# Side-chain swaps in a nanobody against a PepSY domain protein

The target, a PepSY domain-containing protein from a Gemmataceae bacterium: MASVTLEEMQQDDLVMSVARALALANEAAITQGTDPAASLVTITEETPPTGRAWRINYGPREYVNRRGGDLIVVVDERSGDVLRVLRGQ

The starting nanobody: QVQLQESGGGLVQAGGSLRLSCVASGRTIEDDQTVWFRQAPGKERKFVAAINPIFTNYAESVKGRFTISRDNAKNTVHLQMNSLKPEDTAVYYCHSDLYDWDNEYWGKGTQVTVSS

Predicted structure:
């Protein structure tokens, strides 16, 4: 019987990979003045040359009046580094 | 045609410092995200540091030792590398884009070698 660390299980689980990336992106969004709980959150996969990353988009929950751009945060899957924080159109 | 040119690499003893520059031509990079990546032989390219008008960040392994900065008048991004360690040995690449990796530009790299 081999034991495994929590980190090893998370590295092998796509769902846990996305959840970690979202948690890290939420912290970056709060720093930028964007409330994740008040946002429509869209998560997509990006494949930058350095490996898989998660792109988290924070937009308005309802499309009534668009004022300012969505916030975009990109988190590297393996390292958890926040690679990008941008305001879209 | 957009071109990025890295410079400032070289051989340095552990504990030393180097300052890398990434100079852009053909496009103003003031509003871009510029990222330094590095790649050791036989390894994957890894994130080092990023800068744009609203954001800076560093890989954990370089925090406190490396500083990224931008000189918009010269269309240049710098990476100041202090307290260098042998594990920092790699080719360092600068990368620039506006919103996504599909509209991106890479330099050819500059070698940094840190001897013990």
């Amino acid at each position: 019987m081999a034991s495994v660390t929590l980190e090893e299980m998370q590295q092998d689980d796509l769902v846990m990979s996305v959840a970690r990336a979202l948690a890290l992106a939420n912290e970056a969004a709060i720093t930028q003045g964007t409330d994740p709980a008040a946002s429509l959150v869209t998560i997509t996969e990006e494949t930058p040359p350095t490996g898989r990353a998660w792109r988290i988009n924070y937009g308005p929950r309802e499309y009534v009046n668009r004022r300012g751009g969505d916030l975009i945060v990109v988190v590297d899957e393996r390292s958890g580094d926040v690679l990008r924080v941008l305001r879209g159109q | 045609q957009v071109q990025l040119q890295e410079s400032g690499g070289g051989l340095v003893q552990a504990g030393g410092s180097l300052r890398l520059s990434c100079v852009a031509s053909g496009r103003t990079i003031e509003d871009d995200q510029t990222v330094w990546f590095r790649q050791a032989p036989g390894k994957e390219r890894k994130f080092v540091a990023a800068i744009n008008p609203i954001f800076t960040n560093y890989a954990e392994s370089v925090k406190g030792r490396f500083t990224i900065s931008r000189d918009n008048a010269k269309n240049t991004v710098h990476l100041q590398m202090n307290s260098l360690k042998p594990e920092d040995t790699a080719v360092y690449y600068c990368h620039s884009d506006l919103y996504d990796w599909d509209n991106e530009y890479w330099g050819k790299g500059t070698q940094v070698t840190v001897s013990s």

The site centred on the target's L83–R87 strand and the preceding D81 and V82, flanked by Q32 in a helix, E46 in a strand and the P48–T50 loop. Numbering is sequential along each chain, with no antibody scheme applied. All structures and binding effects were computed, and none was measured. Each design was built on the best so far, the incumbent, and compared with it.

## F55S

The binder's F55, in CDR2, lay against the target's V82, R84 and V85. F55S likely made a much looser binder, and no reliable pose emerged. Serine presumably left bare the surface that the ring had covered.

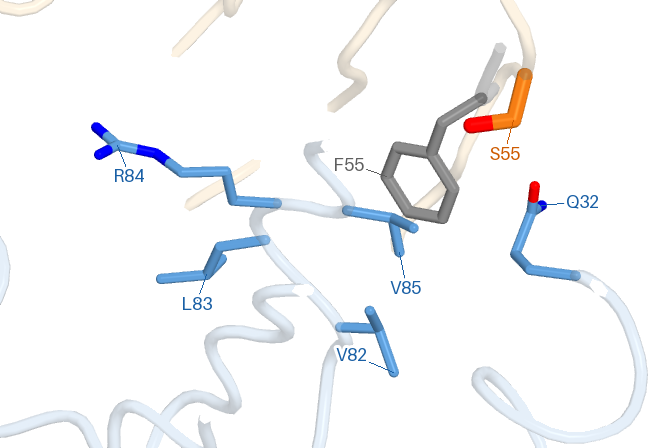
F55S overlaid on the earlier pose near Q32 and V82–V85, with the old side chain gray, the new one orange and the target blue. The close-ups each come from a single predicted structure, whose polar contacts are dashed; the description keeps to bonds found in a majority of the models.

## N52S+L98R

In CDR2, N52 hydrogen-bonded to the backbone of the target's V85, while L98 in CDR3 had no consistent partner. The pair produced weaker predicted binding and an uncertain pose. Serine may have been too short to reach the strand, though the swaps could not be judged separately.

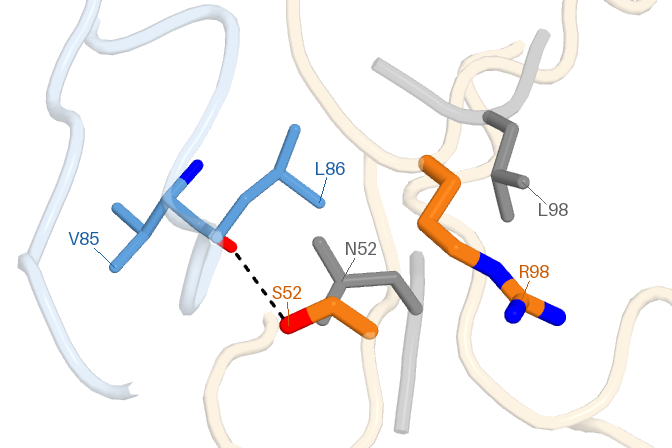
N52S+L98R near the target's V85 and L86.

## F55S+Y99N

This design replaced both the F55 ring and CDR3's Y99, which rested on the target's L86. The prediction was a worse binder, with no settled placement. Losing the F55 packing could have been enough to explain it.

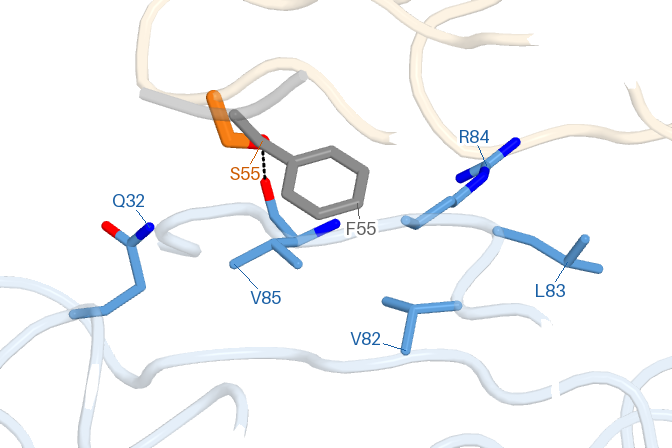
F55S beside the target's Q32 and V82–V85.

## L98R+Y99N

Here the neighbouring CDR3 swaps came together, replacing the unengaged leucine and the tyrosine on the target's L86. The binder ended up much stronger in the model and became the incumbent, carrying both forward.

N99 still touched L86, and its backbone now hydrogen-bonded to the target's R84, while R98 found no regular partner. More polar side chains may have let the loop settle better, but neither swap was tested alone.

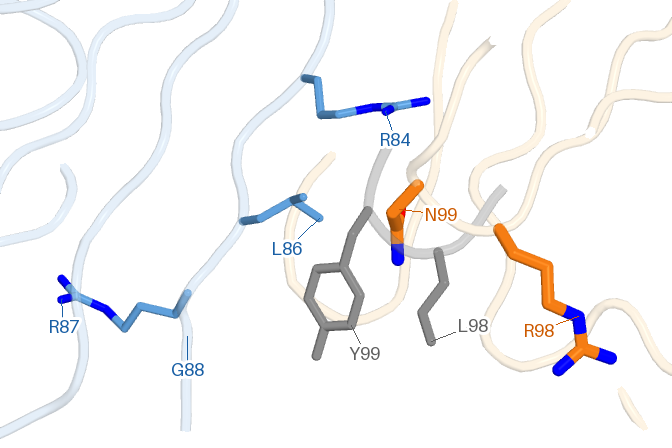
L98R+Y99N with the target's R84, L86, R87 and G88.

## N52S

The asparagine bonded to the target's V85 backbone was now changed by itself. Computed affinity fell sharply, and the pose became unreliable. An amide can bond to exposed backbone along a strand, and the shorter serine probably could not span that gap.

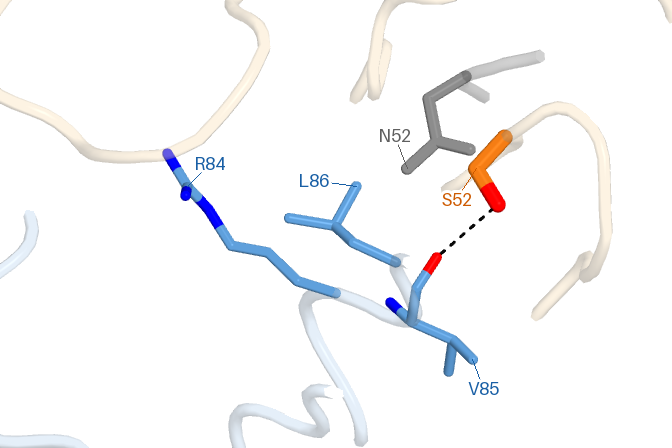
N52S next to the target's R84, V85 and L86.

## Q33L+E104D

Q33 in CDR1 hydrogen-bonded to the target's L83 backbone and to R84, which it also leaned on; E104 in CDR3 only grazed P49. These swaps were expected to weaken binding greatly, and they yielded no dependable pose. Leucine's side chain cannot hydrogen-bond, making it the likelier cause, although it was not isolated.

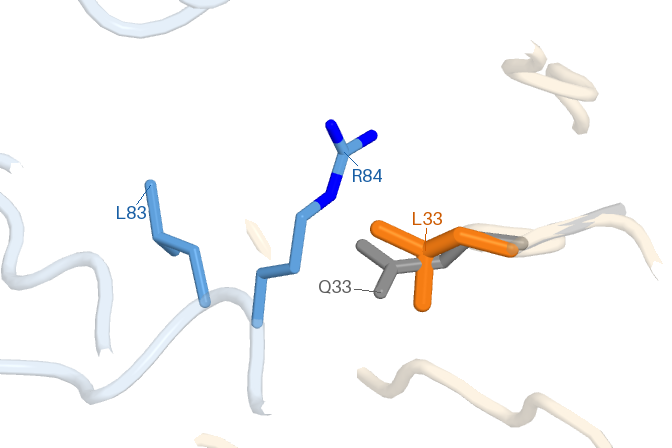
Q33L overlaid on the earlier pose by the target's L83 and R84.

## H95S

H95, at the base of CDR3, sat against the target's P49. H95S likely loosened binding. Serine lost touch with the proline, and N99 traded its backbone bond to R84 for another hydrogen bond to the same residue. The histidine ring probably offered P49 a useful packing surface.

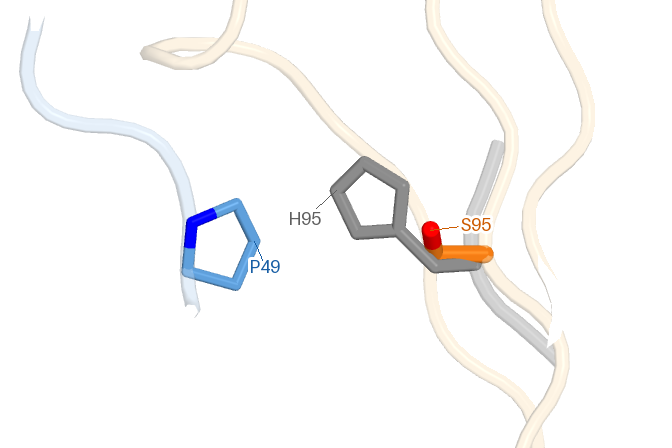
H95S and the target's P49.

## N99S

The incumbent's N99 touched the target's L86 and bonded through its backbone to R84. Serine here produced weaker modelled binding. It merely brushed both residues, suggesting that a side chain this small no longer held the loop against the strand.

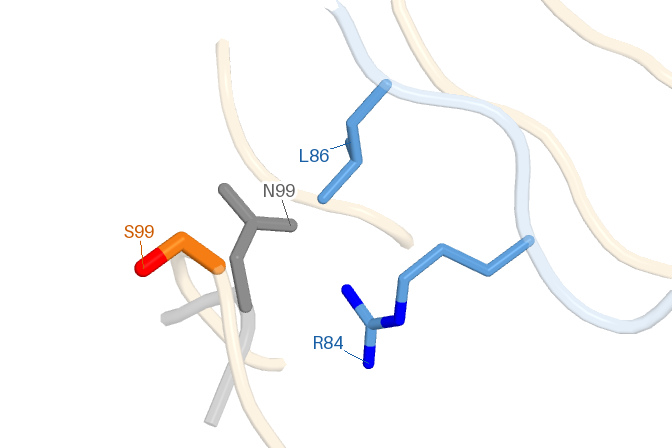
N99S beside the target's R84 and L86.

## D97W

D97 in CDR3 formed a salt bridge with the target's R84. The prediction for D97W was a far worse binder, with no credible pose. Tryptophan removed the countercharge and probably crowded the arginine too.

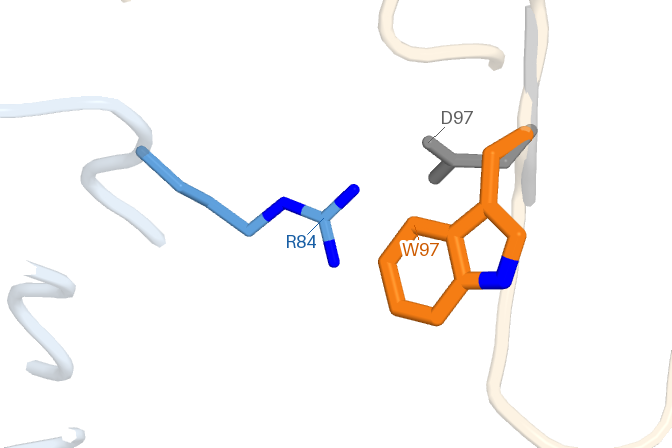
D97W overlaid on the earlier pose at the target's R84.

## W101Q

W101 in CDR3 hydrogen-bonded to the target's E46 and packed against E46, P48, P49 and R84. With glutamine, the binder ended up much weaker in the calculation and could not be placed reliably. Glutamine can donate a hydrogen bond, but presumably could not replace the broad indole face.

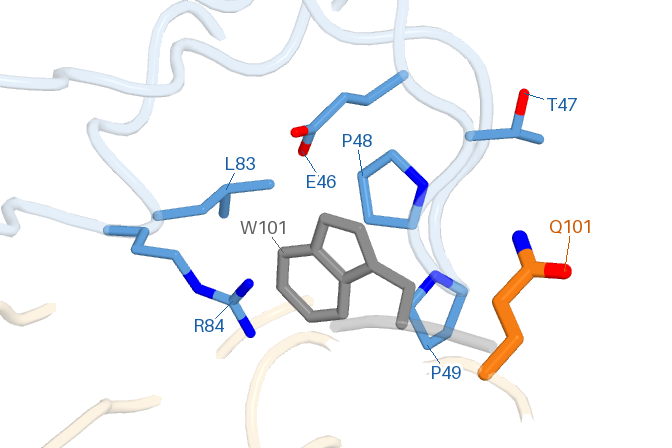
W101Q overlaid on the earlier pose among the target's E46–P49, L83 and R84.

## F55Y

In the incumbent, F55 covered the target's strand edge from V82 through V85. With tyrosine, predicted affinity dropped steeply. The ring kept V82 and V85 but lost L83 and R84, as though the added hydroxyl could not be accommodated without shifting it.

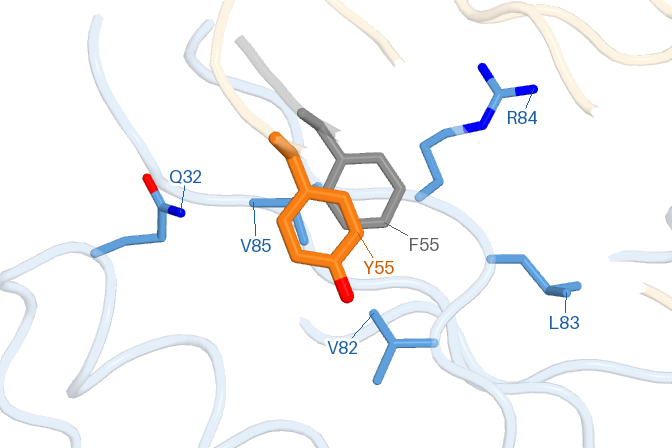
F55Y against the target's Q32 and V82–V85.

## D97G

This swap removed the side chain that paired with the target's R84. It was expected to make binding much weaker. G97 made no lasting contact, F55 left L83 and N99 left L86. The binder's E104 took up a salt bridge with R84, but a charge supplied from elsewhere apparently could not preserve the surrounding packing.

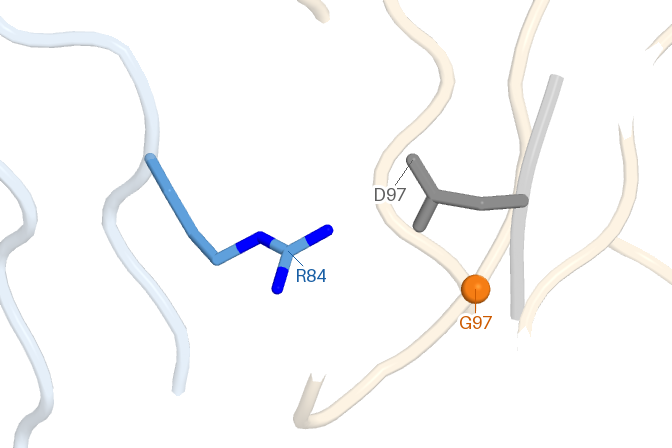
D97G near the target's R84.

## N99D+W101F

N99 touched the target's R84 and L86, and W101 spanned E46, the prolines and R84. Replacing both likely gave a far looser binder. D99 formed a salt bridge with the target's R55 in place of its earlier contacts. F101 still packed on E46, P48 and R84, but lost P49 and the hydrogen bond. The new ion pair seemingly did not offset these losses.

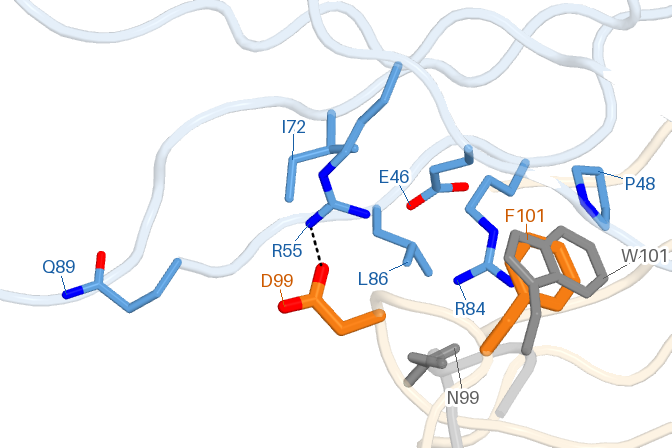
N99D+W101F with the target's E46, P48, R55, R84 and L86.

## D100E+W101K

D100 in CDR3 only skimmed the target's R84, whereas W101 packed broadly between it and E46. The pair produced much weaker computed binding and no trustworthy pose. Lysine might have paired with E46, but it lacks a flat packing face; the part played by D100E was unresolved.

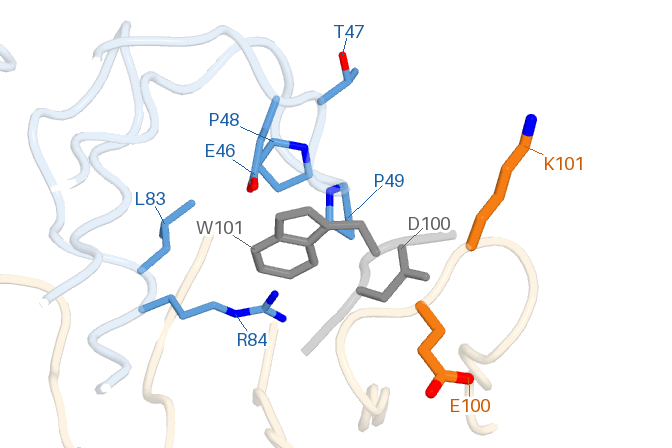
D100E+W101K overlaid on the earlier pose near the target's E46–P49, L83 and R84.

## W101F

Phenylalanine alone now replaced the tryptophan bonded to the target's E46. The prediction was a much worse binder, without a well-defined pose. Aromatic character was apparently not enough, since phenylalanine is smaller and lacks the indole NH.

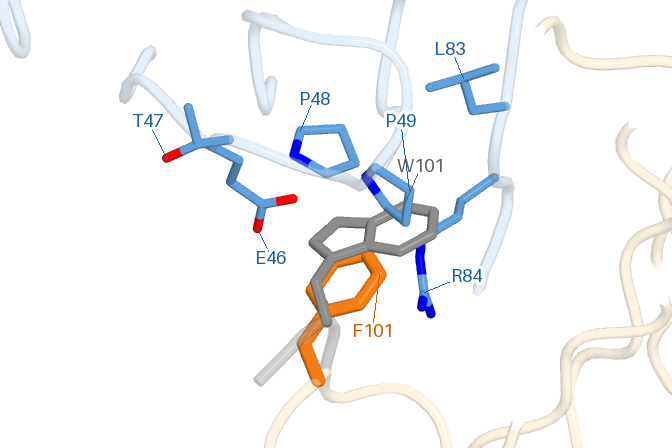
W101F among the target's E46–P49, L83 and R84.

## N57Q+E104D

N57 in CDR2 hydrogen-bonded to the target's V82 backbone, and E104 lay lightly against P49. With both swaps, the modelled binder ended up far weaker. Q57 touched V82 without the bond, and D104 had no stable contact. The extra methylene probably misplaced the amide, though E104D may have contributed.

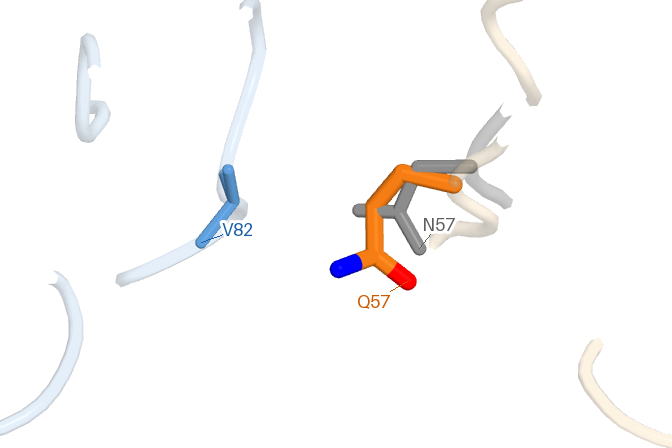
N57Q beside the target's V82.

## E104G

This design removed the E104 side chain, with its glancing contact to the target's P49. Predicted affinity increased, and E104G joined the incumbent.

Glycine made no persistent contact, and N99 lost its backbone bond to R84, so the contacts did not explain the gain. Greater backbone freedom or one less acidic group in CDR3 may have helped.

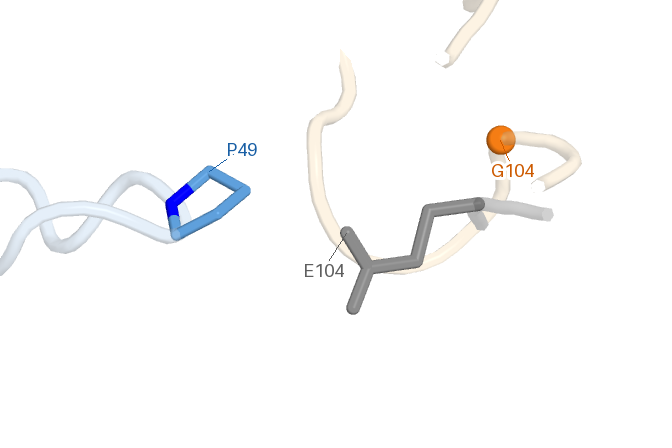
E104G near the target's P49.

## D97E

The aspartate paired with the target's R84 was lengthened by a methylene. D97E was expected to weaken binding. The salt bridge survived, but N99 came away from L86. The longer side chain may have kept the ion pair only by displacing the loop.

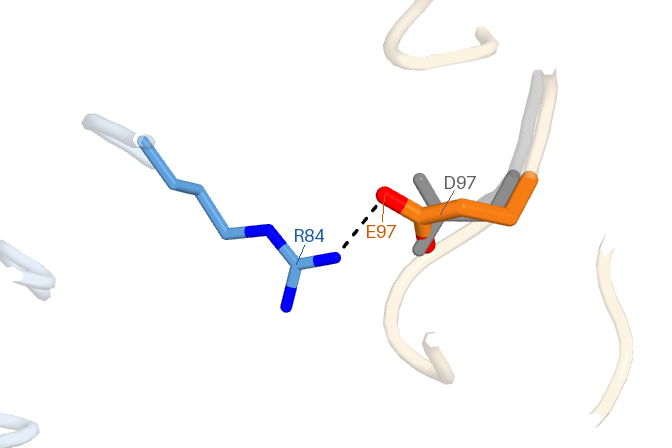
D97E with the target's R84.

## F55L

Leucine replaced the ring lying along the target's V82–V85. It likely made a looser binder. L55 touched Q32 and V85 but left V82, L83 and R84. The binder's I54 also lost V85, while its E60 gained a backbone hydrogen bond to the target's D81. A branched hydrophobe apparently fitted the strand less well than a flat one.

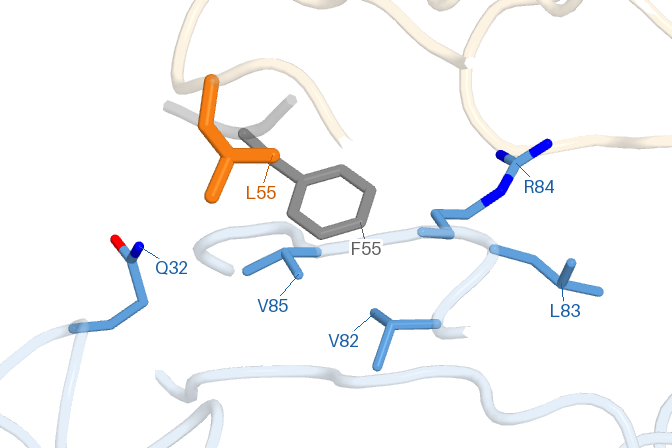
F55L against the target's Q32 and V82–V85.

## The final design and what the target wants

The best design was L98R+Y99N+E104G, predicted to bind far better than the start, with a confidently modelled interface.

Its sequence: QVQLQESGGGLVQAGGSLRLSCVASGRTIEDDQTVWFRQAPGKERKFVAAINPIFTNYAESVKGRFTISRDNAKNTVHLQMNSLKPEDTAVYYCHSDRNDWDNGYWGKGTQVTVSS

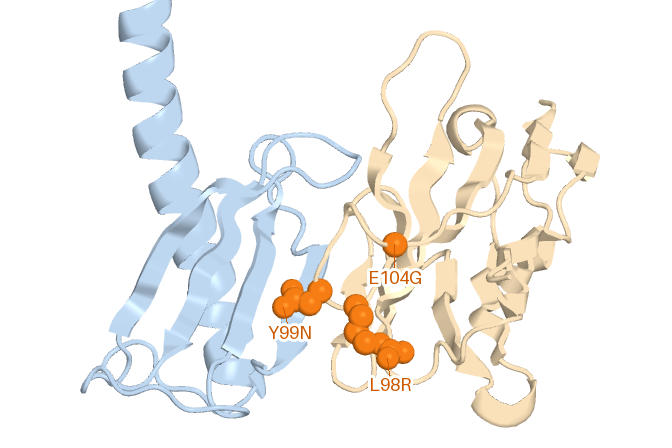
The final complex, with the target pale blue, the binder pale orange and the changed side chains as orange spheres.

The predictions favor a binder that meets the target's V82–V85 backbone with amides of the right length, at Q33, N52 and N57, and covers it with an unsubstituted phenyl ring at F55. The evidence was clearest for N52 and F55, as the other amides were changed only in pairs. The target's R84 appears to want the short carboxylate of D97. The patch from E46 to P49 favors W101, which supplied both a broad face and a hydrogen-bond donor, and histidine at binder position 95 fared better than serine.

The binder's I54 lay on V85 and L86, F47 on D81 and L83, and F37 and W106 at P49, but none was varied.

The modelled gains came in CDR3, around those anchors, with R98 and N99 together and then G104. In the final model, N99 touched L86 and hydrogen-bonded to the target's R55. The predictions argue against shrinking the aromatic anchors, adding a hydroxyl to F55, changing the reach of the polar anchors, or giving up close packing for a new salt bridge.